Engineer: Which surface of this bacterial phytanoyl-CoA dioxygenase does the 84-residue minibinder cover?

The target is: MSIGQPFNRRAGPAPSSLPTIGRREGEKVRTRGAMVEAGEGLGIEALRTYWASQCFPGSIERLPQDVVKTLLAGLRLNVLETLRYLHHQRPDYAQFEAWVVERHGSDVTHAALDRLRRALAGEAVGSEVGNLDDVDGLSADDLAHWDEHGYVILRNAISEEAARASEAAIYEFLEMNPGDPASWYPASLGHSIWVPLLRHPAIVANRRSPRIHKAHAQLWGRDDLWVTIDQVGFNPPEQTQWPFPGPHLHWDATLAEPHRLELQGILCLADVAADQGAFSCVPGFHRTLKDWLTTVPDGVSANDHARRTLTMTPIAAQRGDMIIWHHLLPHGSSPNRAQRPRVVQYLSLRPTRYAYTEQWIS

The starting binder is: MKKKMSEEEIEEALKEIIKMISAYGGEKLKKIAEEVVELVKDPEGYEEAIEKLFNIYEDFENKDDEEIEKLLNLMLDVIASLNS

Co-folded model of the target and the binder:
Amino acid sequence: MSIGQPFNRRAGPAPSSLPTIGRREGEKVRTRGAMVEAGEGLGIEALRTYWASQCFPGSIERLPQDVVKTLLAGLRLNVLETLRYLHHQRPDYAQFEAWVVERHGSDVTHAALDRLRRALAGEAVGSEVGNLDDVDGLSADDLAHWDEHGYVILRNAISEEAARASEAAIYEFLEMNPGDPASWYPASLGHSIWVPLLRHPAIVANRRSPRIHKAHAQLWGRDDLWVTIDQVGFNPPEQTQWPFPGPHLHWDATLAEPHRLELQGILCLADVAADQGAFSCVPGFHRTLKDWLTTVPDGVSANDHARRTLTMTPIAAQRGDMIIWHHLLPHGSSPNRAQRPRVVQYLSLRPTRYAYTEQWIS
Amino acid sequence: MKKKMSEEEIEEALKEIIKMISAYGGEKLKKIAEEVVELVKDPEGYEEAIEKLFNIYEDFENKDDEEIEKLLNLMLDVIASLNS
Repeated sequence: MSIGQPFNRRAGPAPSSLPTIGRREGEKVRTRGAMVEAGEGLGIEALRTYWASQCFPGSIERLPQDVVKTLLAGLRLNVLETLRYLHHQRPDYAQFEAWVVERHGSDVTHAALDRLRRALAGEAVGSEVGNLDDVDGLSADDLAHWDEHGYVILRNAISEEAARASEAAIYEFLEMNPGDPASWYPASLGHSIWVPLLRHPAIVANRRSPRIHKAHAQLWGRDDLWVTIDQVGFNPPEQTQWPFPGPHLHWDATLAEPHRLELQGILCLADVAADQGAFSCVPGFHRTLKDWLTTVPDGVSANDHARRTLTMTPIAAQRGDMIIWHHLLPHGSSPNRAQRPRVVQYLSLRPTRYAYTEQWIS
Repeated sequence: MKKKMSEEEIEEALKEIIKMISAYGGEKLKKIAEEVVELVKDPEGYEEAIEKLFNIYEDFENKDDEEIEKLLNLMLDVIASLNS
């Protein structure tokens, strides 16, 4: 029985041959890998368009959402934090660029900007975490499970040490004591399981896991992927004063054809038993959805019908595992009837969807 | 060319937002959207209305759905107009 080791020997990432920047001591070296400094322009036309469309409505059309998602992911920005900043602070463009650099200076490198510019111009780009050929990802059995059931578990997606550090960061952010259940229910917890902890070093590091990138590349069939900057999750045991707030059974995409593939993932930062607020879904339903939709009575919402007639299966997982699911799989979280919170990091990787040259340039 | 919405256009946009949320969201989100309708009747409520609209946006931000994209863009148009 394998206990998740901090350095999974089978899954250990192949050493990256990425060059070391700045090999000479005592000399300041500026290369493509060097950090972008405050006041230095980012050189991304789409970013100015995005800013203008938000700050001066009616002056220019909004970019397609897929372009915005790639733009902001490449800049290591969460969409909501960016929108709040733009609308509350009403910055000029130079101030906006400075804000971007200030928030993510170590992650906004010249190399990262070059990759983003090429992708926005419709050029081919590779994986942002390097060569994936030698990275252990999903096995053939895992891929068969995915095909049949619409979800898969990537075991040991991160080390036990990384998962524990991330869990601790969430408790610290929430000002909770993991050993004191009374501390898990402050009024500030609200009526949601989502927690806006975006940039703790442990959370950021997980977004670069070679195993997570490899698994997504296998499922997408391509490696030009972008990590969206998502919130974390905290689902404590139900209490009379804090009943499970959802989300219940739902889809995150249109049920109308044509369907585009999307993936969503949840990284377990602690063990999650089936009764511990686990991710839940209707296994295999992604393959039967089209036929099932023909059985929904006229005038009845497919979502409402599904909630009344389908039974979700909770999916248990261990610390460091990642559950990845197909967007056509109906899913949700579940009430926590165990003794410890479910603590997770949401993580989504998506490809460059457009050869964008005409839709937003002109 | 999109322009800042009039008060009448904001009212109609909020009605459409509530209708669309009712198709996708639960009773919680519908109630929040109805609170926005009341808040925008007085400019003193605009800042709180904007924040409530962002809270609704949060529930939809990771969805890749053409109809949800229309909803989100409509909410952004309202936010921009209230923020004049």

Analyst: Its third and fourth helices cover a helical patch formed by target Val79, Leu80, Leu83, Arg84, His87 and His88. The loop between them reaches target Asp252 and Thr254, and the N-terminus lies by target Gly58. Every structure and binding effect we discuss is computed, not measured.

Engineer: Call the best design so far the template. What does trial 1, Asn73Lys, do?

Analyst: Predicted affinity falls sharply. Binder Asn73, in the fourth helix, only grazes target Arg62, and the variant has no reliably modelled placement. Lysine may be repelled by that arginine.

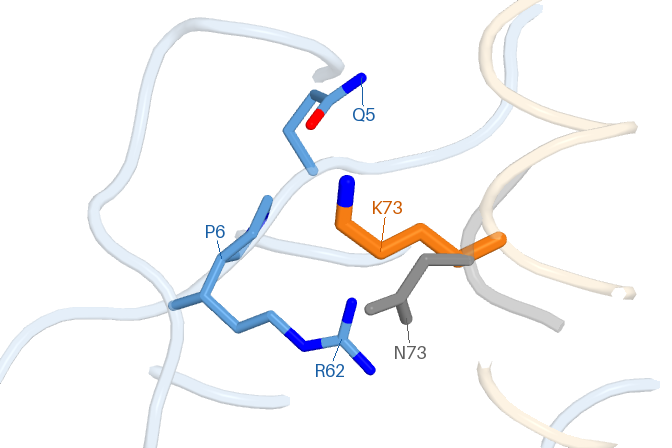
Asn73Lys is shown with the old side chain gray, the new one orange, and target Gln5, Pro6 and Arg62 blue. In every panel, a dashed line is a polar contact in that particular model; the text follows the consensus of the predictions, so the two can differ.

Engineer: And trial 2, Asp59Phe?

Analyst: Computed binding goes up, making this the template. In the third helix, the aspartate hardly reaches target Trp194, whereas phenylalanine rests against target His191, Ser192 and Trp194. An aromatic ring probably suits this ring-rich loop better than a short, charged group.

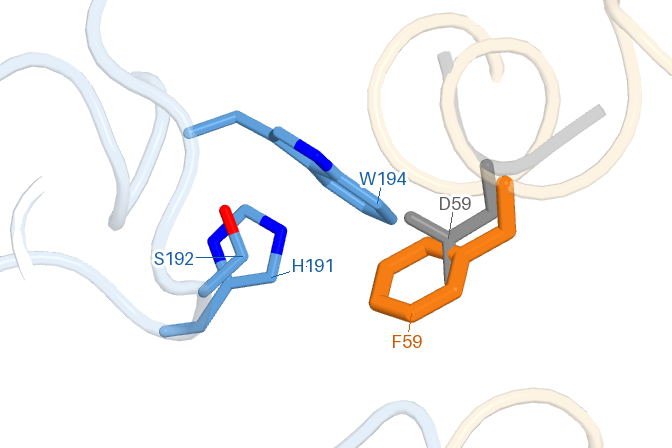
Asp59Phe appears with target His191, Ser192 and Trp194.

Engineer: Trial 3 is Lys2Asn + Asn55His + Glu58Phe.

Analyst: It badly underperforms the template in silico, and its placement is uncertain. In the template, binder Lys2 skims the target, binder Asn55 meets target His191, and binder Glu58 hydrogen-bonds to target Gln231. Phenylalanine cannot make that bond, a plausible cost, though the changes aren't separated.

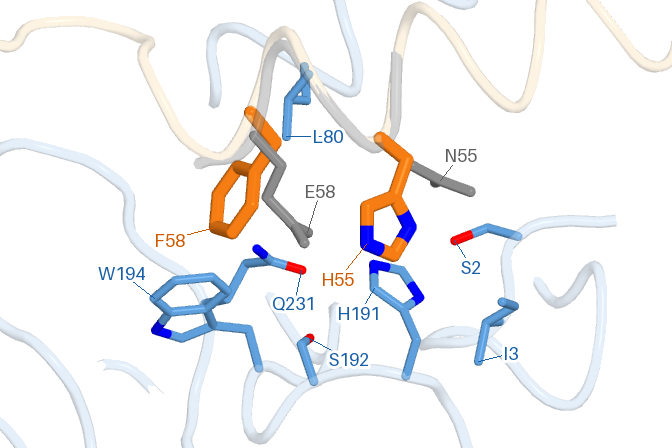
Glu58Phe and Asn55His are overlaid on the template's pose near target Leu80, His191, Trp194 and Gln231.

Engineer: What about Lys2His + Ile50Val + Ala80Leu in trial 4?

Analyst: Predicted affinity is lower. Binder positions 2 and 50 stay marginal, while leucine at 80 keeps alanine's contact with target Pro57 and adds target His87. Contacts elsewhere shift both ways, leaving no clear explanation.

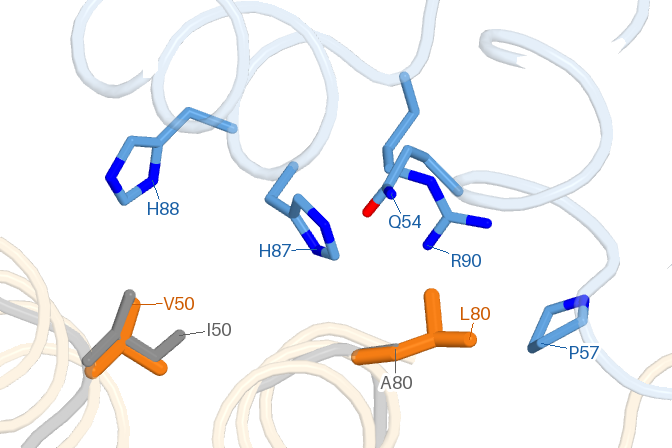
Ala80Leu and Ile50Val are drawn with target Pro57, His87 and His88.

Engineer: Trial 5 combines Glu51Gln + Tyr57Phe + Glu69Met.

Analyst: Computed binding goes down steeply, with no dependable bound arrangement. In the template, binder Glu51 forms a salt bridge with target Arg84, binder Tyr57 lies against target Leu80 and Leu83, and binder Glu69 meets target Gln65. Losing the bridge may matter, but any of these changes could contribute.

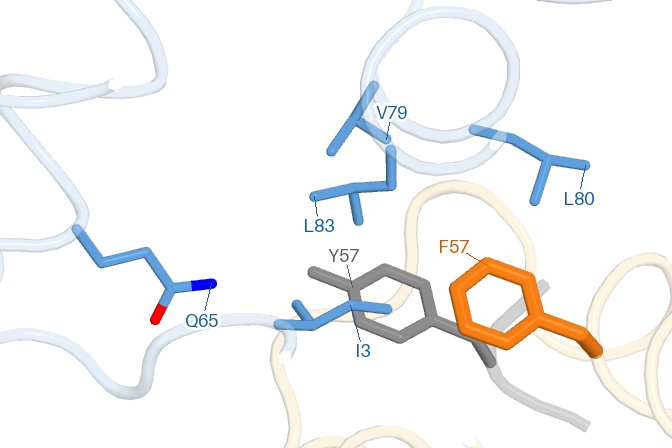
Tyr57Phe is shown beside target Val79, Leu80 and Leu83.

Engineer: How does trial 6, Asn83Leu, fare?

Analyst: Predicted affinity is much lower. Near the binder's C-terminus, Asn83 hydrogen-bonds to the backbone of target His87. Leucine touches that histidine, but its side chain cannot hydrogen-bond, and packing seems a poor substitute.

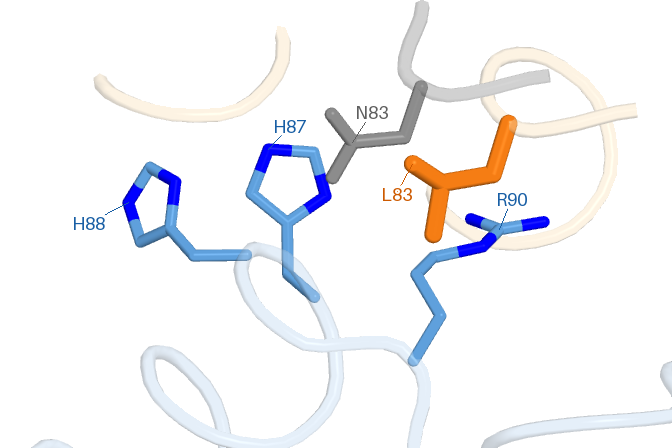
Asn83Leu appears with target His87, His88 and Arg90.

Engineer: Trial 7 brings Tyr24Ile + Glu61Gln + Leu76Ile.

Analyst: Predicted affinity rises, and all three enter the template. Binder Glu61 makes only glancing contacts, while glutamine there hydrogen-bonds to target Gln231, perhaps because an amide can donate as well as accept. Binder Ile76 keeps leucine's contact with target Leu83 and adds target His87. Binder position 24 stays peripheral. No single change can take the credit.

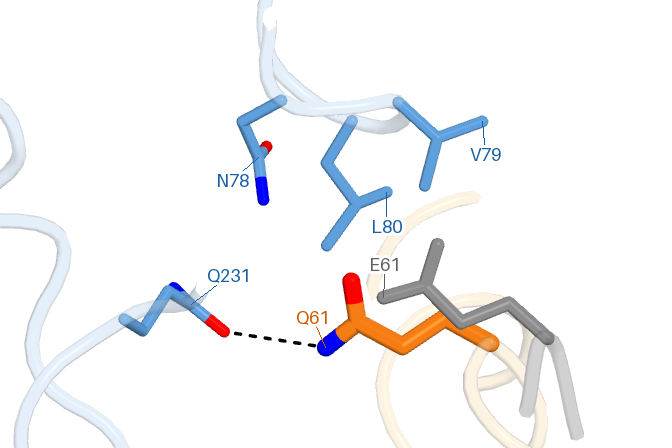
Glu61Gln is drawn with target Asn78, Val79, Leu80 and Gln231.

Engineer: And Lys2Arg + Glu51Ser + Glu58Met, trial 8?

Analyst: It underperforms in silico by a wide margin and cannot be placed with confidence. Binder Lys2 has little contact to lose. However, serine lacks the charge binder Glu51 offers target Arg84, and methionine is ill-suited to replace binder Glu58's hydrogen bonds to target Ser192 and Gln231. Those polar losses are the likelier causes.

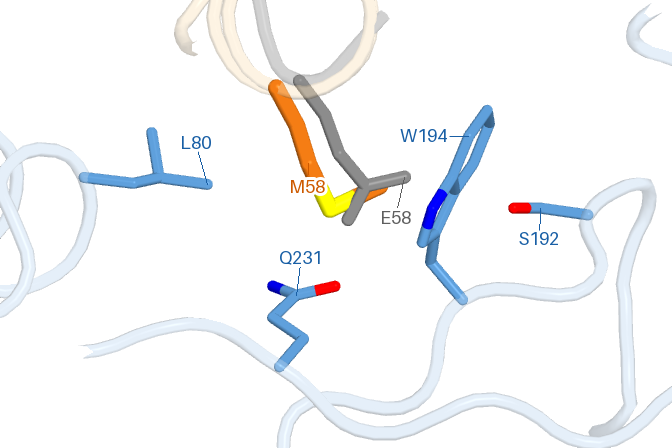
Glu58Met is shown among target Leu80, Ser192, Trp194 and Gln231.

Engineer: What happens with Met1Trp in trial 9?

Analyst: It outperforms the template in silico and replaces it. The binder's N-terminal methionine has no lasting contact. Tryptophan nestles against target Gln54, Cys55, Leu86, Arg90 and Pro91, hydrogen-bonding to the backbone of the latter two. Binder Lys2 also gains a backbone bond with target Cys55, and binder Lys4 meets target Pro57. The broad ring apparently anchors a loose tail.

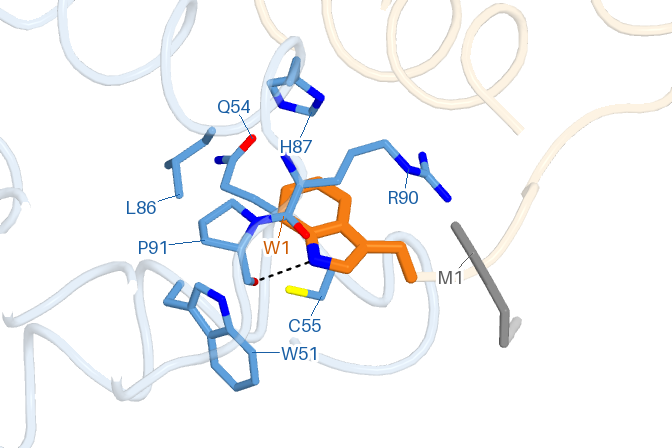
Met1Trp is shown near target Gln54, Cys55, Leu86, Arg90 and Pro91, with the old binder overlaid on the new pose.

Engineer: Trial 10 is Trp1Glu + Lys2Arg + Asn83Leu.

Analyst: Computed binding goes down. Glutamate keeps none of the tryptophan's contacts. Binder Arg2 hydrogen-bonds to target His87 but approaches the like-charged target Arg90. Binder Leu83 loses the bond to target His87, though its backbone bonds to target Arg90. The losses seemingly outweigh the gains.

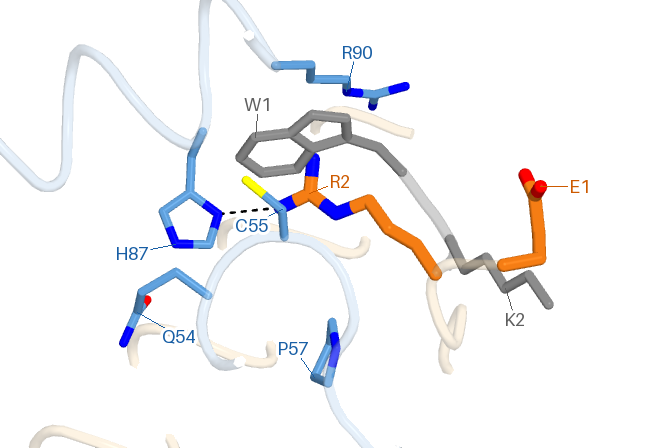
Trp1Glu and Lys2Arg appear near target Cys55, His87 and Arg90, with the old binder overlaid on the new pose.

Engineer: How about trial 11, Trp1Met + Phe59Glu + Ala80Ser?

Analyst: Predicted affinity falls a long way. Binder Met1 merely brushes target Ser59, and binder Glu59 scarcely reaches the loop around target Trp194. Binder Ser80 gains contact with target Pro57, but that probably cannot offset removing both aromatic rings.

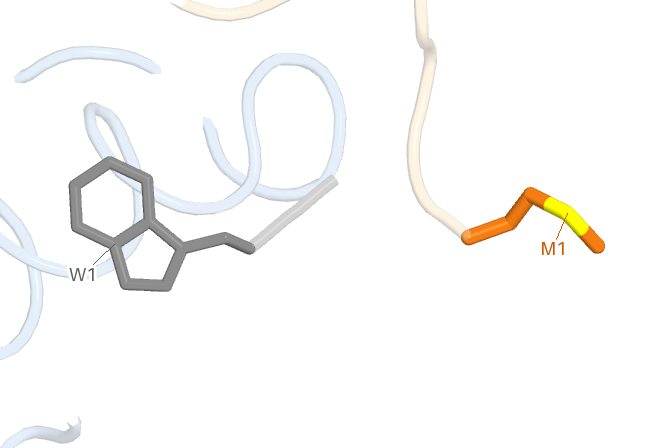
Trp1Met is shown with the old binder overlaid on the new pose and no target residue near enough to draw.

Engineer: Trial 12 has Lys4Gln + Asn55Asp + Glu69Arg.

Analyst: Predicted affinity is far lower. Binder positions 4 and 69 still meet target Pro57 and Gln65, respectively. Binder Asp55 trades contact with target His191 for a salt bridge with target Arg84, and binder Phe59 loses target Ser192. These modest shifts don't explain so large a drop.

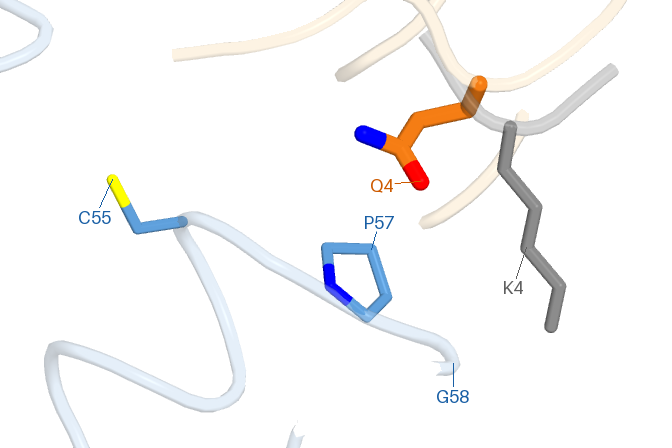
Lys4Gln is drawn with target Cys55, Pro57 and Gly58.

Engineer: What does Gly26Met do in trial 13?

Analyst: Computed binding goes down sharply. Neither residue in this binder loop holds a steady target contact. Elsewhere, binder Gln61 and Lys63 gain contacts, while binder Trp1 loses target Gln54, Leu86 and its bond to target Arg90. Glycine may allow a turn that methionine strains, an indirect effect the contacts cannot establish.

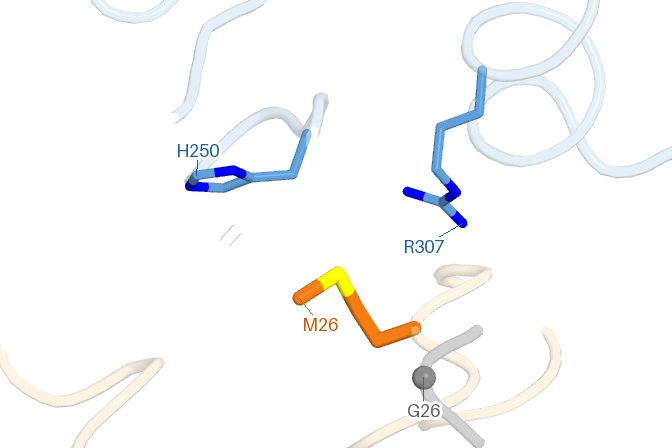
Gly26Met appears with target His250 and Arg307.

Engineer: And trial 14, Asn83Leu alone on the current template?

Analyst: It underperforms in silico. Leucine lies against target His87 and His88 but gives up the backbone hydrogen bond, and binder Ile79 loses touch with target His87. Every variant carrying this change is consistent with that bond mattering.

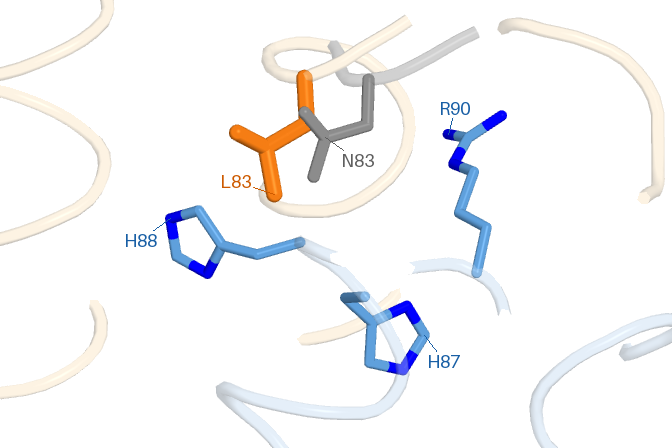
Asn83Leu is shown beside target His87, His88 and Arg90.

Engineer: Which design is best overall?

Analyst: The one from trial 9, carrying Met1Trp + Tyr24Ile + Asp59Phe + Glu61Gln + Leu76Ile. Its predicted affinity is far higher than the starting binder's, and its interface is confidently modelled.

Its sequence is: WKKKMSEEEIEEALKEIIKMISAIGGEKLKKIAEEVVELVKDPEGYEEAIEKLFNIYEFFQNKDDEEIEKLLNLMIDVIASLNS

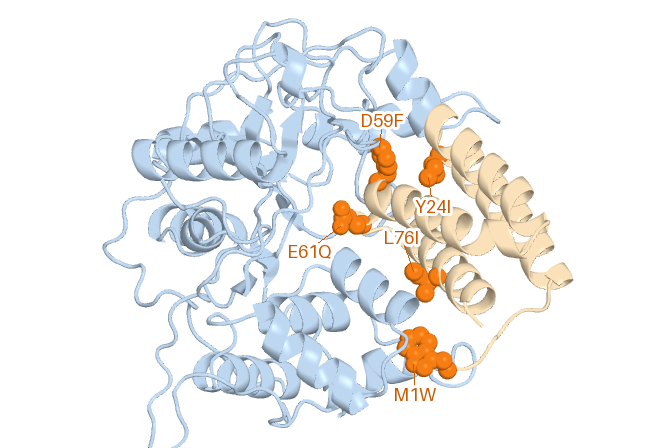
The whole complex shows the target pale blue, the binder pale orange, and side chains that differ from the start as orange spheres.

Engineer: So what does this target want from a binder?

Analyst: The predictions favor tryptophan at binder position 1, against target Leu86 and Pro91, and phenylalanine at 59, against target His191 and Trp194. They also favor asparagine at 83, bonding to target His87's backbone, and glycine at 26. Single changes support each of these.

Combined changes suggest keeping binder Glu51 opposite target Arg84, and polar Glu58 and Gln61 on the binder facing target Gln231. Binder Phe54, Tyr57 and Ile76 supply hydrophobic cover for the patch at target Leu80 and Leu83, though none is tested alone. The predictions argue against lysine at binder position 73, near target Arg62, and against trading hydrogen-bonding side chains for hydrophobic bulk.